# A minibinder against mycoredoxin

The target is mycoredoxin from an unclassified Corynebacterium.

Target sequence: MSNMTVFYADWCPFCRNLLRGLRGANIPFELVDVDRDAEASEWVKSVNGGNRVVPTVRYADNTTATNPSLAQVQEKLAQLS

Starting binder: SKGDSPEQTMRKMEIFMQQMADKIIEAGVDDDTRDEYIDHTVQQAAYNAGVPPTKRGLRALKKRLREILKEKLN

A model of the two together, with the target as the first chain:
């Protein structure tokens, strides 16, 4: 299965906090910078009711979570295992 | 959208800031880190509403978000 993707922006403290948690838990993920990827930015808007909200996580089953906590990510990953 | 009145634009930013205020409180961070969250939130609110992120405009949004946070903590 493909890995989880985190859509983020460098200056976003919510993103820094989530990424720190994911790295600390040794959870593999791919990163996409919405400030450098217009297509990704539009996709993030499409799954957030027209708003570009970061962080947005896309799981291997193509479901998404808007600004999730580490605990919410871990719960979802456990469901997918 | 481009068709929003000034009142609708302000309402969109207010709704977004209300939602993000809950996230800021949940994060439980110190004052300096909270200021970073506030700065990010108001810039994102302006971006989503199609409003230019001028210094004067962002300052007004920060003032409003701090009021929202104070209300929610009471």
């Amino acid at each position: 299965m493909s890995n989880m993707t985190v859509f983020y922006a460098d200056w976003c403290p919510f993103c820094r906090n989530l990424l720190r948690g994911l790295r600390g838990a040794n959870i593999p993920f791919e990163l996409v910078d919405v400030d450098r990827d217009a297509e990704a930015s539009e996709w993030v808007k499409s799954v957030n009711g027209g708003n570009r909200v970061v962080p947005t996580v896309r799981y291997a089953d193509n479901t998404t979570a808007t600004n999730p906590s580490l605990a919410q990510v871990q719960e979802k990953l456990a469901q997918l295992s | 959208s481009k068709g929003d009145s000034p009142e609708q634009t302000m309402r969109k930013m207010e709704i977004f800031m209300q939602q993000m205020a809950d996230k800021i409180i949940e994060a439980g961070v110190d004052d300096d880190t909270r200021d970073e969250y506030i700065d990010h939130t108001v810039q994102q609110a302006a971006y989503n509403a199609g409003v230019p992120p001028t210094k004067r405009g962002l300052r007004a949004l920060k003032k409003r978000l701090r009021e929202i946070l104070k209300e929610k903590l009471n």

All structures and changes in binding described here are computed predictions, not measurements.

## Binder helix 2

The first variant, Y47->Q in the binder, is less likely to bind than the starting design, by the model. Neither has a reliable placement on the target, so contacts cannot explain the effect of removing the ring.

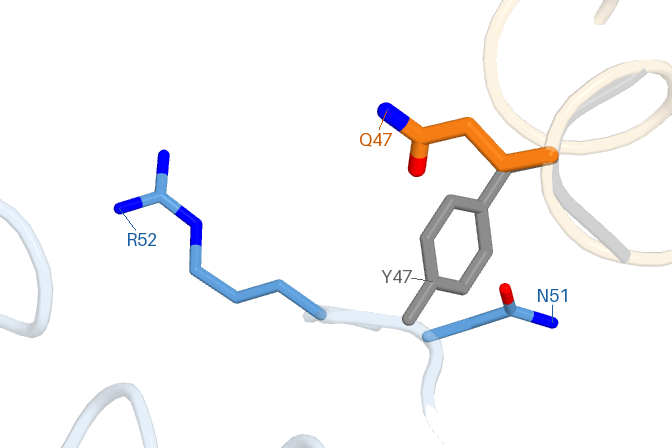
Y47->Q near target N51 and R52, with the old binder laid onto the new pose; in close-ups the old side chain is gray, the new one orange and target residues blue. Only one of the repeated predictions is pictured each time, with dashes for its possible hydrogen bonds; the description keeps to bonds found in a majority of the models.

Pairing Y47->R with N48->Y gives a predicted loss. The complex stays uncertain, and the added charge cannot be judged apart from the relocated aromatic ring.

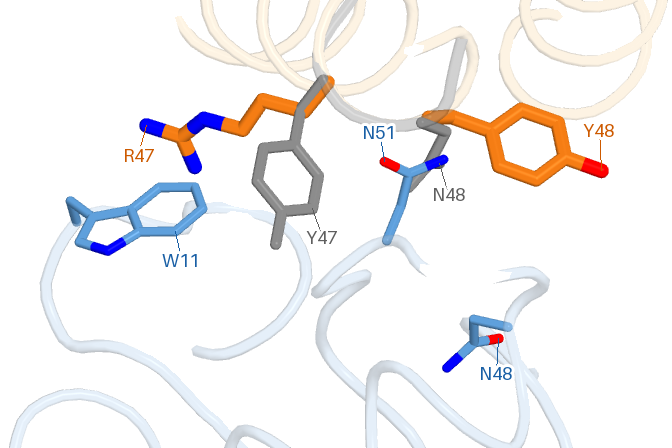
Y47->R and N48->Y near target W11, N48 and N51, with the old binder laid onto the new pose.

H40->N is a predicted loss as well. A small polar amide in place of the imidazole leaves the binding mode unresolved, and the starting design remains the incumbent, the best design so far.

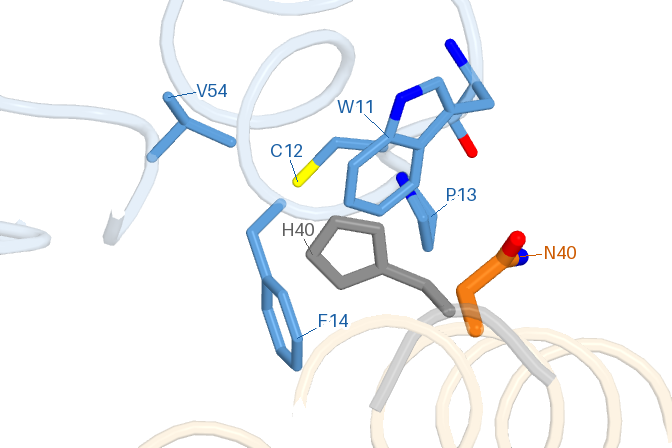
H40->N beside target W11, C12, P13, F14 and V54.

## Binder positions 23 and 40

K23->R on helix 1 together with H40->F on helix 2 produces a large predicted gain and becomes the incumbent. The model now places the binder with confidence. F40 lies against target W11, C12, P13 and F14, a largely nonpolar patch that plausibly suits a phenyl ring better than histidine. R23 meets target F14, N67 and P68, and hydrogen-bonds to Q72 and the N67 backbone. This variant alone cannot divide the credit.

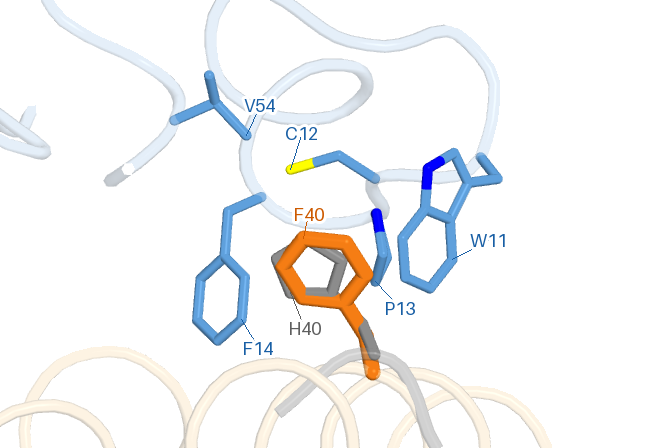
H40->F beside target W11, C12, P13, F14 and V54.

R23->L leaves predicted binding about the same, and the incumbent stays. Leucine touches only target N67, giving up arginine's hydrogen bonds and its contacts with F14 and P68. Those interactions appear dispensable here, which points toward F40 as the source of the preceding gain.

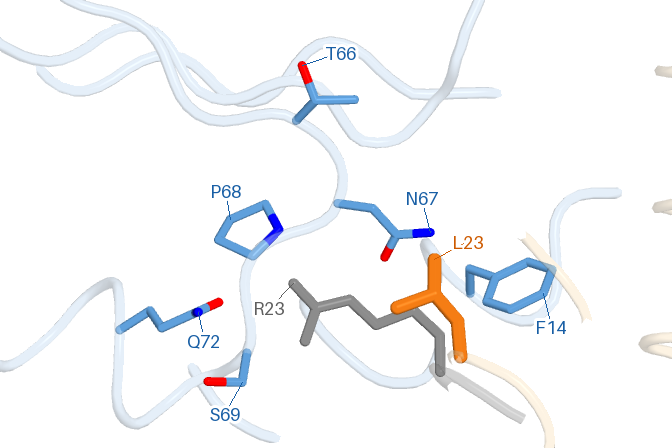
R23->L beside target F14, T66, N67, P68, S69 and Q72.

With F40->M, the binder is far less likely to bind, by the model. The seat on target W11 through F14 gives way to an uncertain complex. Methionine is nonpolar but flexible, and probably cannot stand in for a broad, rigid ring.

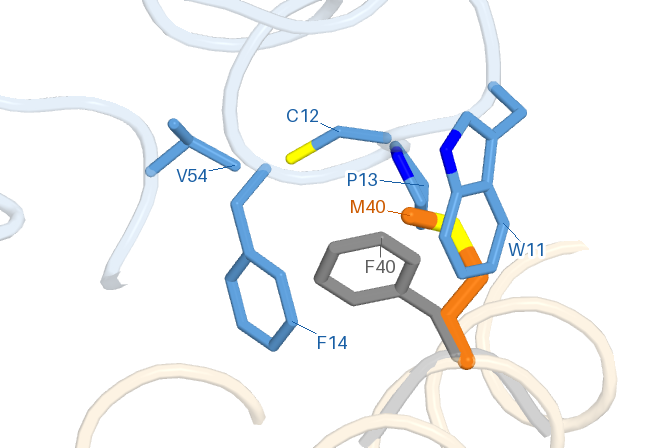
F40->M beside target W11, C12, P13, F14 and V54, with the variant laid onto the earlier design's pose.

F40->L brings a large predicted loss, again with no dependable placement. Taken with histidine, asparagine and methionine, this suggests that the patch needs a side chain that is both aromatic and hydrophobic.

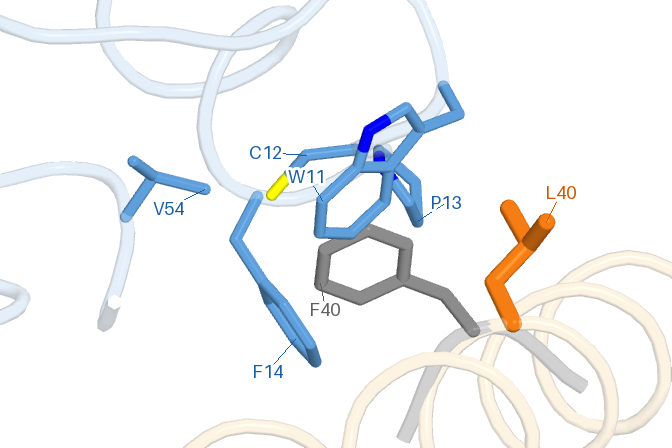
F40->L beside target W11, C12, P13, F14 and V54.

## The two ends of helix 2

D31->E, at the start of helix 2, is a predicted gain and is carried forward. Neither acid touches the target consistently. Elsewhere, binder Y47 gains packing and a hydrogen bond with target K45, while binder R23 loses its bond to target Q72. The effect is presumably indirect, and local contacts do not explain it.

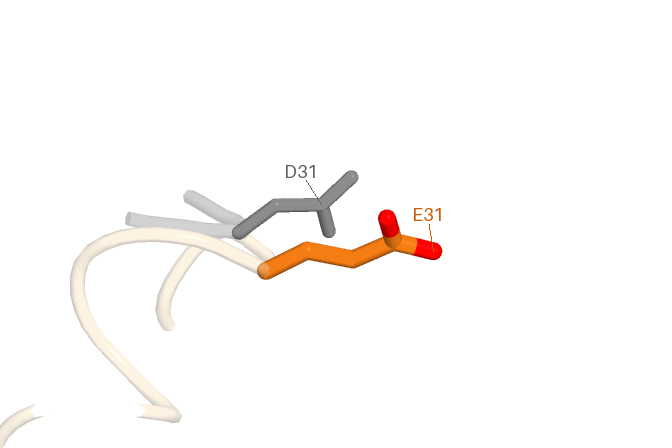
D31->E, with no target residue close enough to be drawn.

Combining Q43->N and Y47->N makes binding much less likely, by the model. The shorter N43 still meets target W11, but N47 gives up tyrosine's packing against target K45 and R52 and its hydrogen bond to K45. A new contact between binder F16 and target V53 does not compensate. Losing a ring that can lie along long, basic side chains is the likelier cause, although neither edit is tested alone.

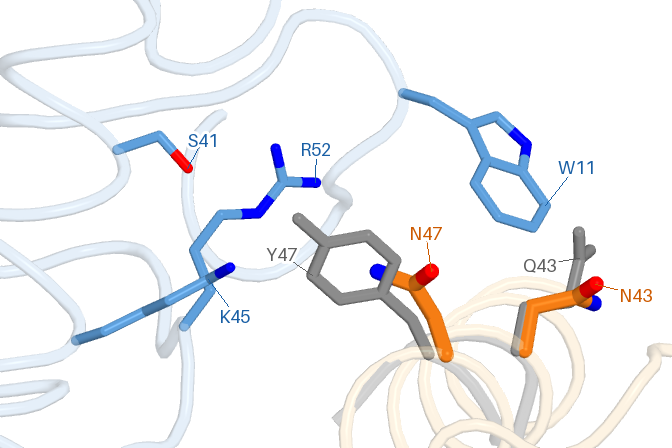
Q43->N and Y47->N near target W11, S41, K45 and R52.

For N48->E, the outcome is a large predicted loss. Asparagine rests against target N51 and hydrogen-bonds to the backbone of R52, whereas with glutamate the whole placement becomes doubtful. The longer, charged side chain, which cannot donate a hydrogen bond, probably fits this loop poorly.

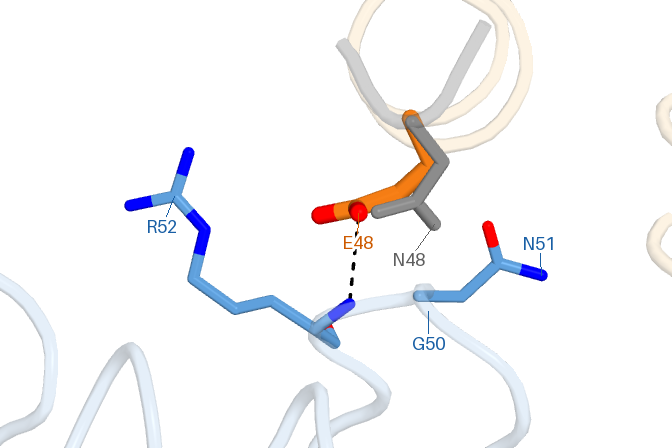
N48->E beside target G50, N51 and R52.

## Helix 1 and the target's N67 loop

R23->K restores the starting residue and is more likely to bind, by the model, so it becomes the incumbent. In the previous incumbent, arginine touches target F14, N67 and S69, with hydrogen bonds to N67 and the backbones of N67 and P68. Lysine keeps only the F14 and N67 packing and the N67 backbone bond. The thinner network does not explain the gain, but the reversal shows that F40 supports a confident complex without arginine.

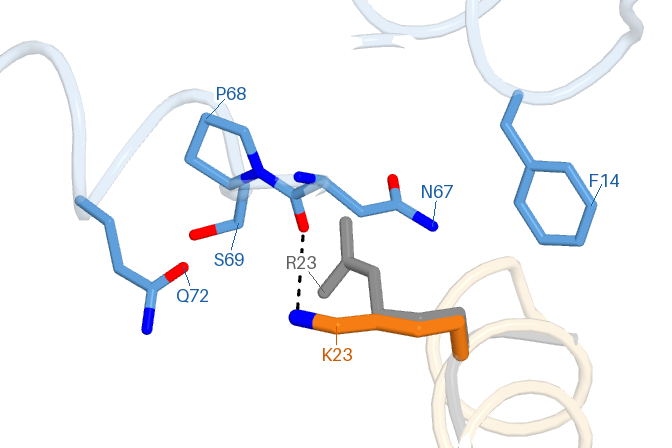
R23->K beside target F14, N67, P68, S69 and Q72.

## Helix 2 and the target's R52 loop

N48->Q causes a large predicted loss. Glutamine still touches target N51 but misses the R52 backbone bond. Binder Q44 also loses its bond to that backbone, and binder Y47 loses its hold on target K45. Since the amide is retained, one extra methylene seems enough to disturb this end of the interface.

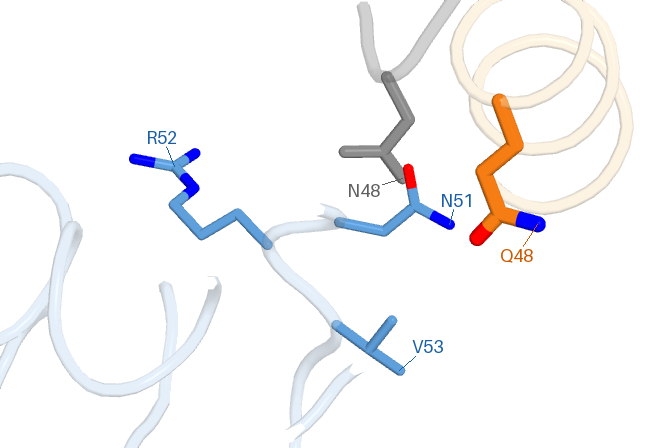
N48->Q beside target N51, R52 and V53.

The variant with T41->I and N48->Y is far less likely to bind, by the model. Beforehand, T41 only grazes target F14, while N48 engages target N51 and R52; afterward, the binder has no well-defined position. A bulky tyrosine would fit the pattern of longer side chains faring badly at position 48, but isoleucine may contribute.

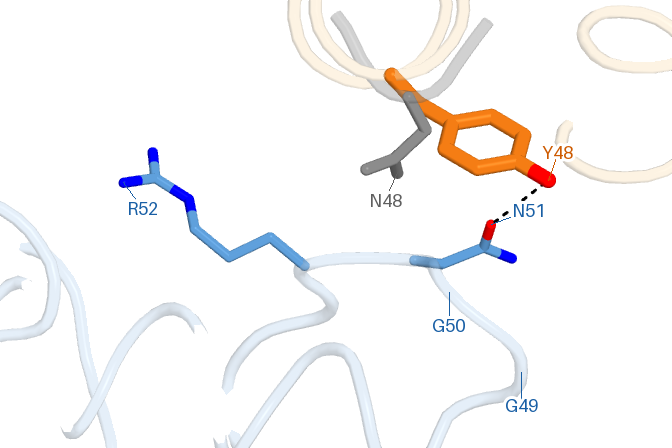
N48->Y beside target G49, G50, N51 and R52.

## Around target P13 and F14

K23->L with E36->L yields a large predicted loss, and the model can no longer place the binder reliably. The pair removes the lysine that bonds to the target's N67 backbone and the helix 2 glutamate that rests on target P13 and forms a salt bridge with R16.

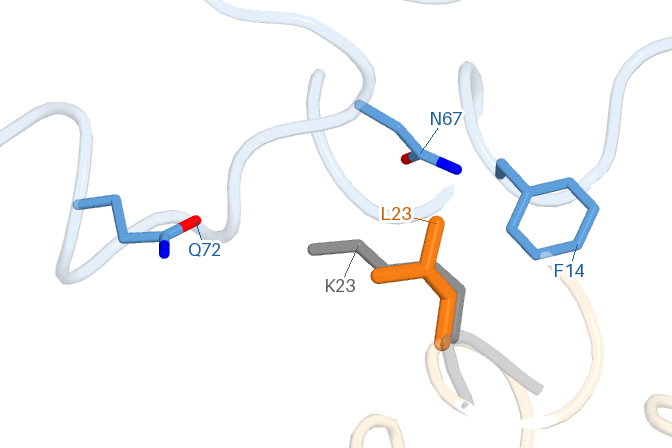
K23->L beside target F14, N67 and Q72, with the variant laid onto the earlier design's pose.

Alone, E36->L is a predicted loss, though a smaller one. Leucine cannot pair with target R16 and only brushes P13, so an acid appears better suited here. The comparison implies that K23->L adds to the damage in the double edit, even though leucine matches arginine in an earlier background.

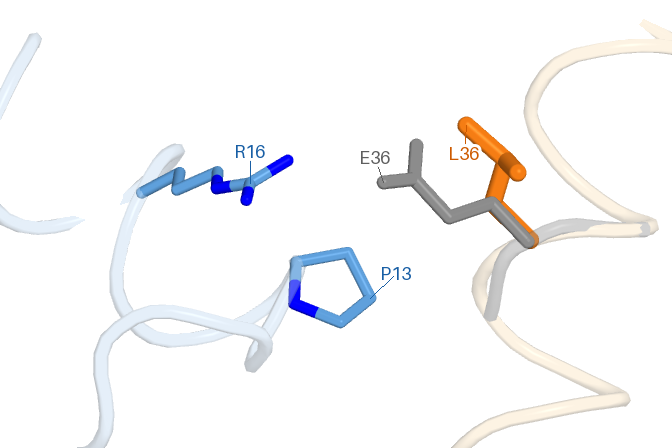
E36->L beside target P13 and R16.

M20->W on helix 1 leaves the binder less likely to bind, by the model. Tryptophan keeps methionine's contact with target F14 and also reaches V53 and N67. However, binder Q44 switches its backbone hydrogen bond from target R52 to V54, and binder Y47 disengages from target K45. The larger ring may shift the binder, adding local contact at the expense of helix 2.

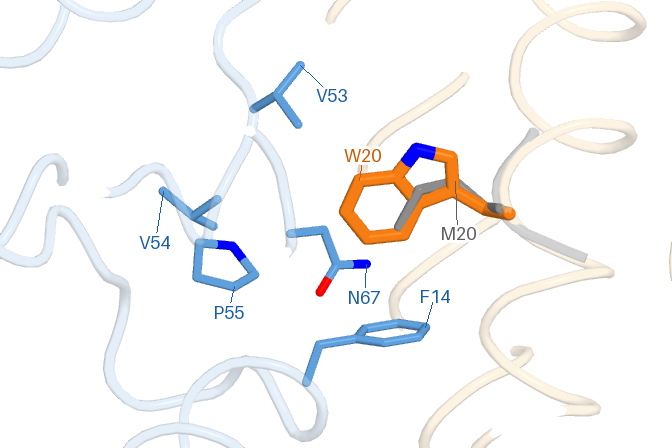
M20->W beside target F14, V53, V54, P55 and N67.

K23->Q results in a predicted loss. Glutamine still meets target F14, but loses lysine's packing against N67 and bonds to that residue's side chain instead of its backbone. Lysine's particular fit may matter, since neither charge nor hydrogen bonding alone accounts for all the variants at this position.

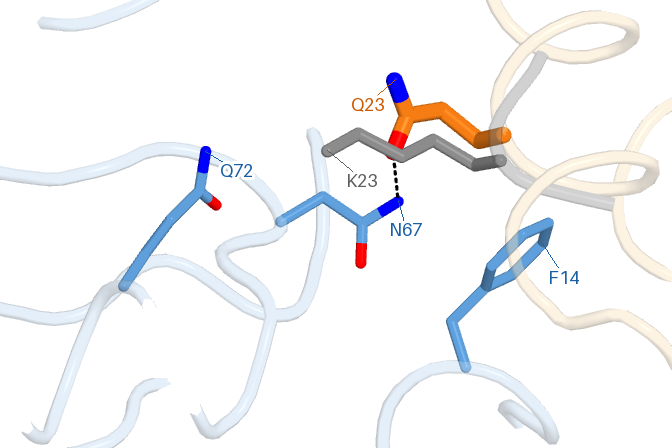
K23->Q beside target F14, N67 and Q72.

## The complete interface

The best design overall is the incumbent left by R23->K. It differs from the start only by D31->E and H40->F, has a confidently modelled interface, and is far more likely to bind, by the model.

Final binder: SKGDSPEQTMRKMEIFMQQMADKIIEAGVDEDTRDEYIDFTVQQAAYNAGVPPTKRGLRALKKRLREILKEKLN

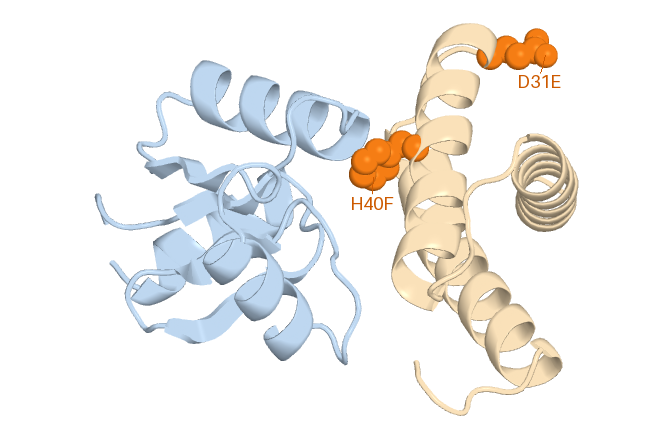
The whole final complex, with the target pale blue, the binder pale orange and the side chains that differ from the start as orange spheres.

The predictions favor a hydrophobic aromatic ring at binder position 40, covering target W11 through F14; phenylalanine outperforms both the aliphatic and the polar alternatives. Around it, binder M20, I24 and Y37 meet target F14, Y37 also bonds to the P13 backbone, and Q43 meets W11. Of these, only position 20 is tested singly, and it prefers methionine to bulky tryptophan.

Beyond that patch, the model favors an acid at binder position 36 opposite target R16, and lysine at 23 reaching the target's N67 backbone. It prefers a short amide at 48, which joins binder Q44 in bonding to the target's R52 backbone, and, less certainly, tyrosine at 47 against target K45 and R52. Glutamate at 31 helps without direct contact. The edits to avoid, by these predictions, are those that remove the ring at 40, lengthen the side chain at 48, break the salt bridge at 36, or add bulk that loosens the far end of helix 2.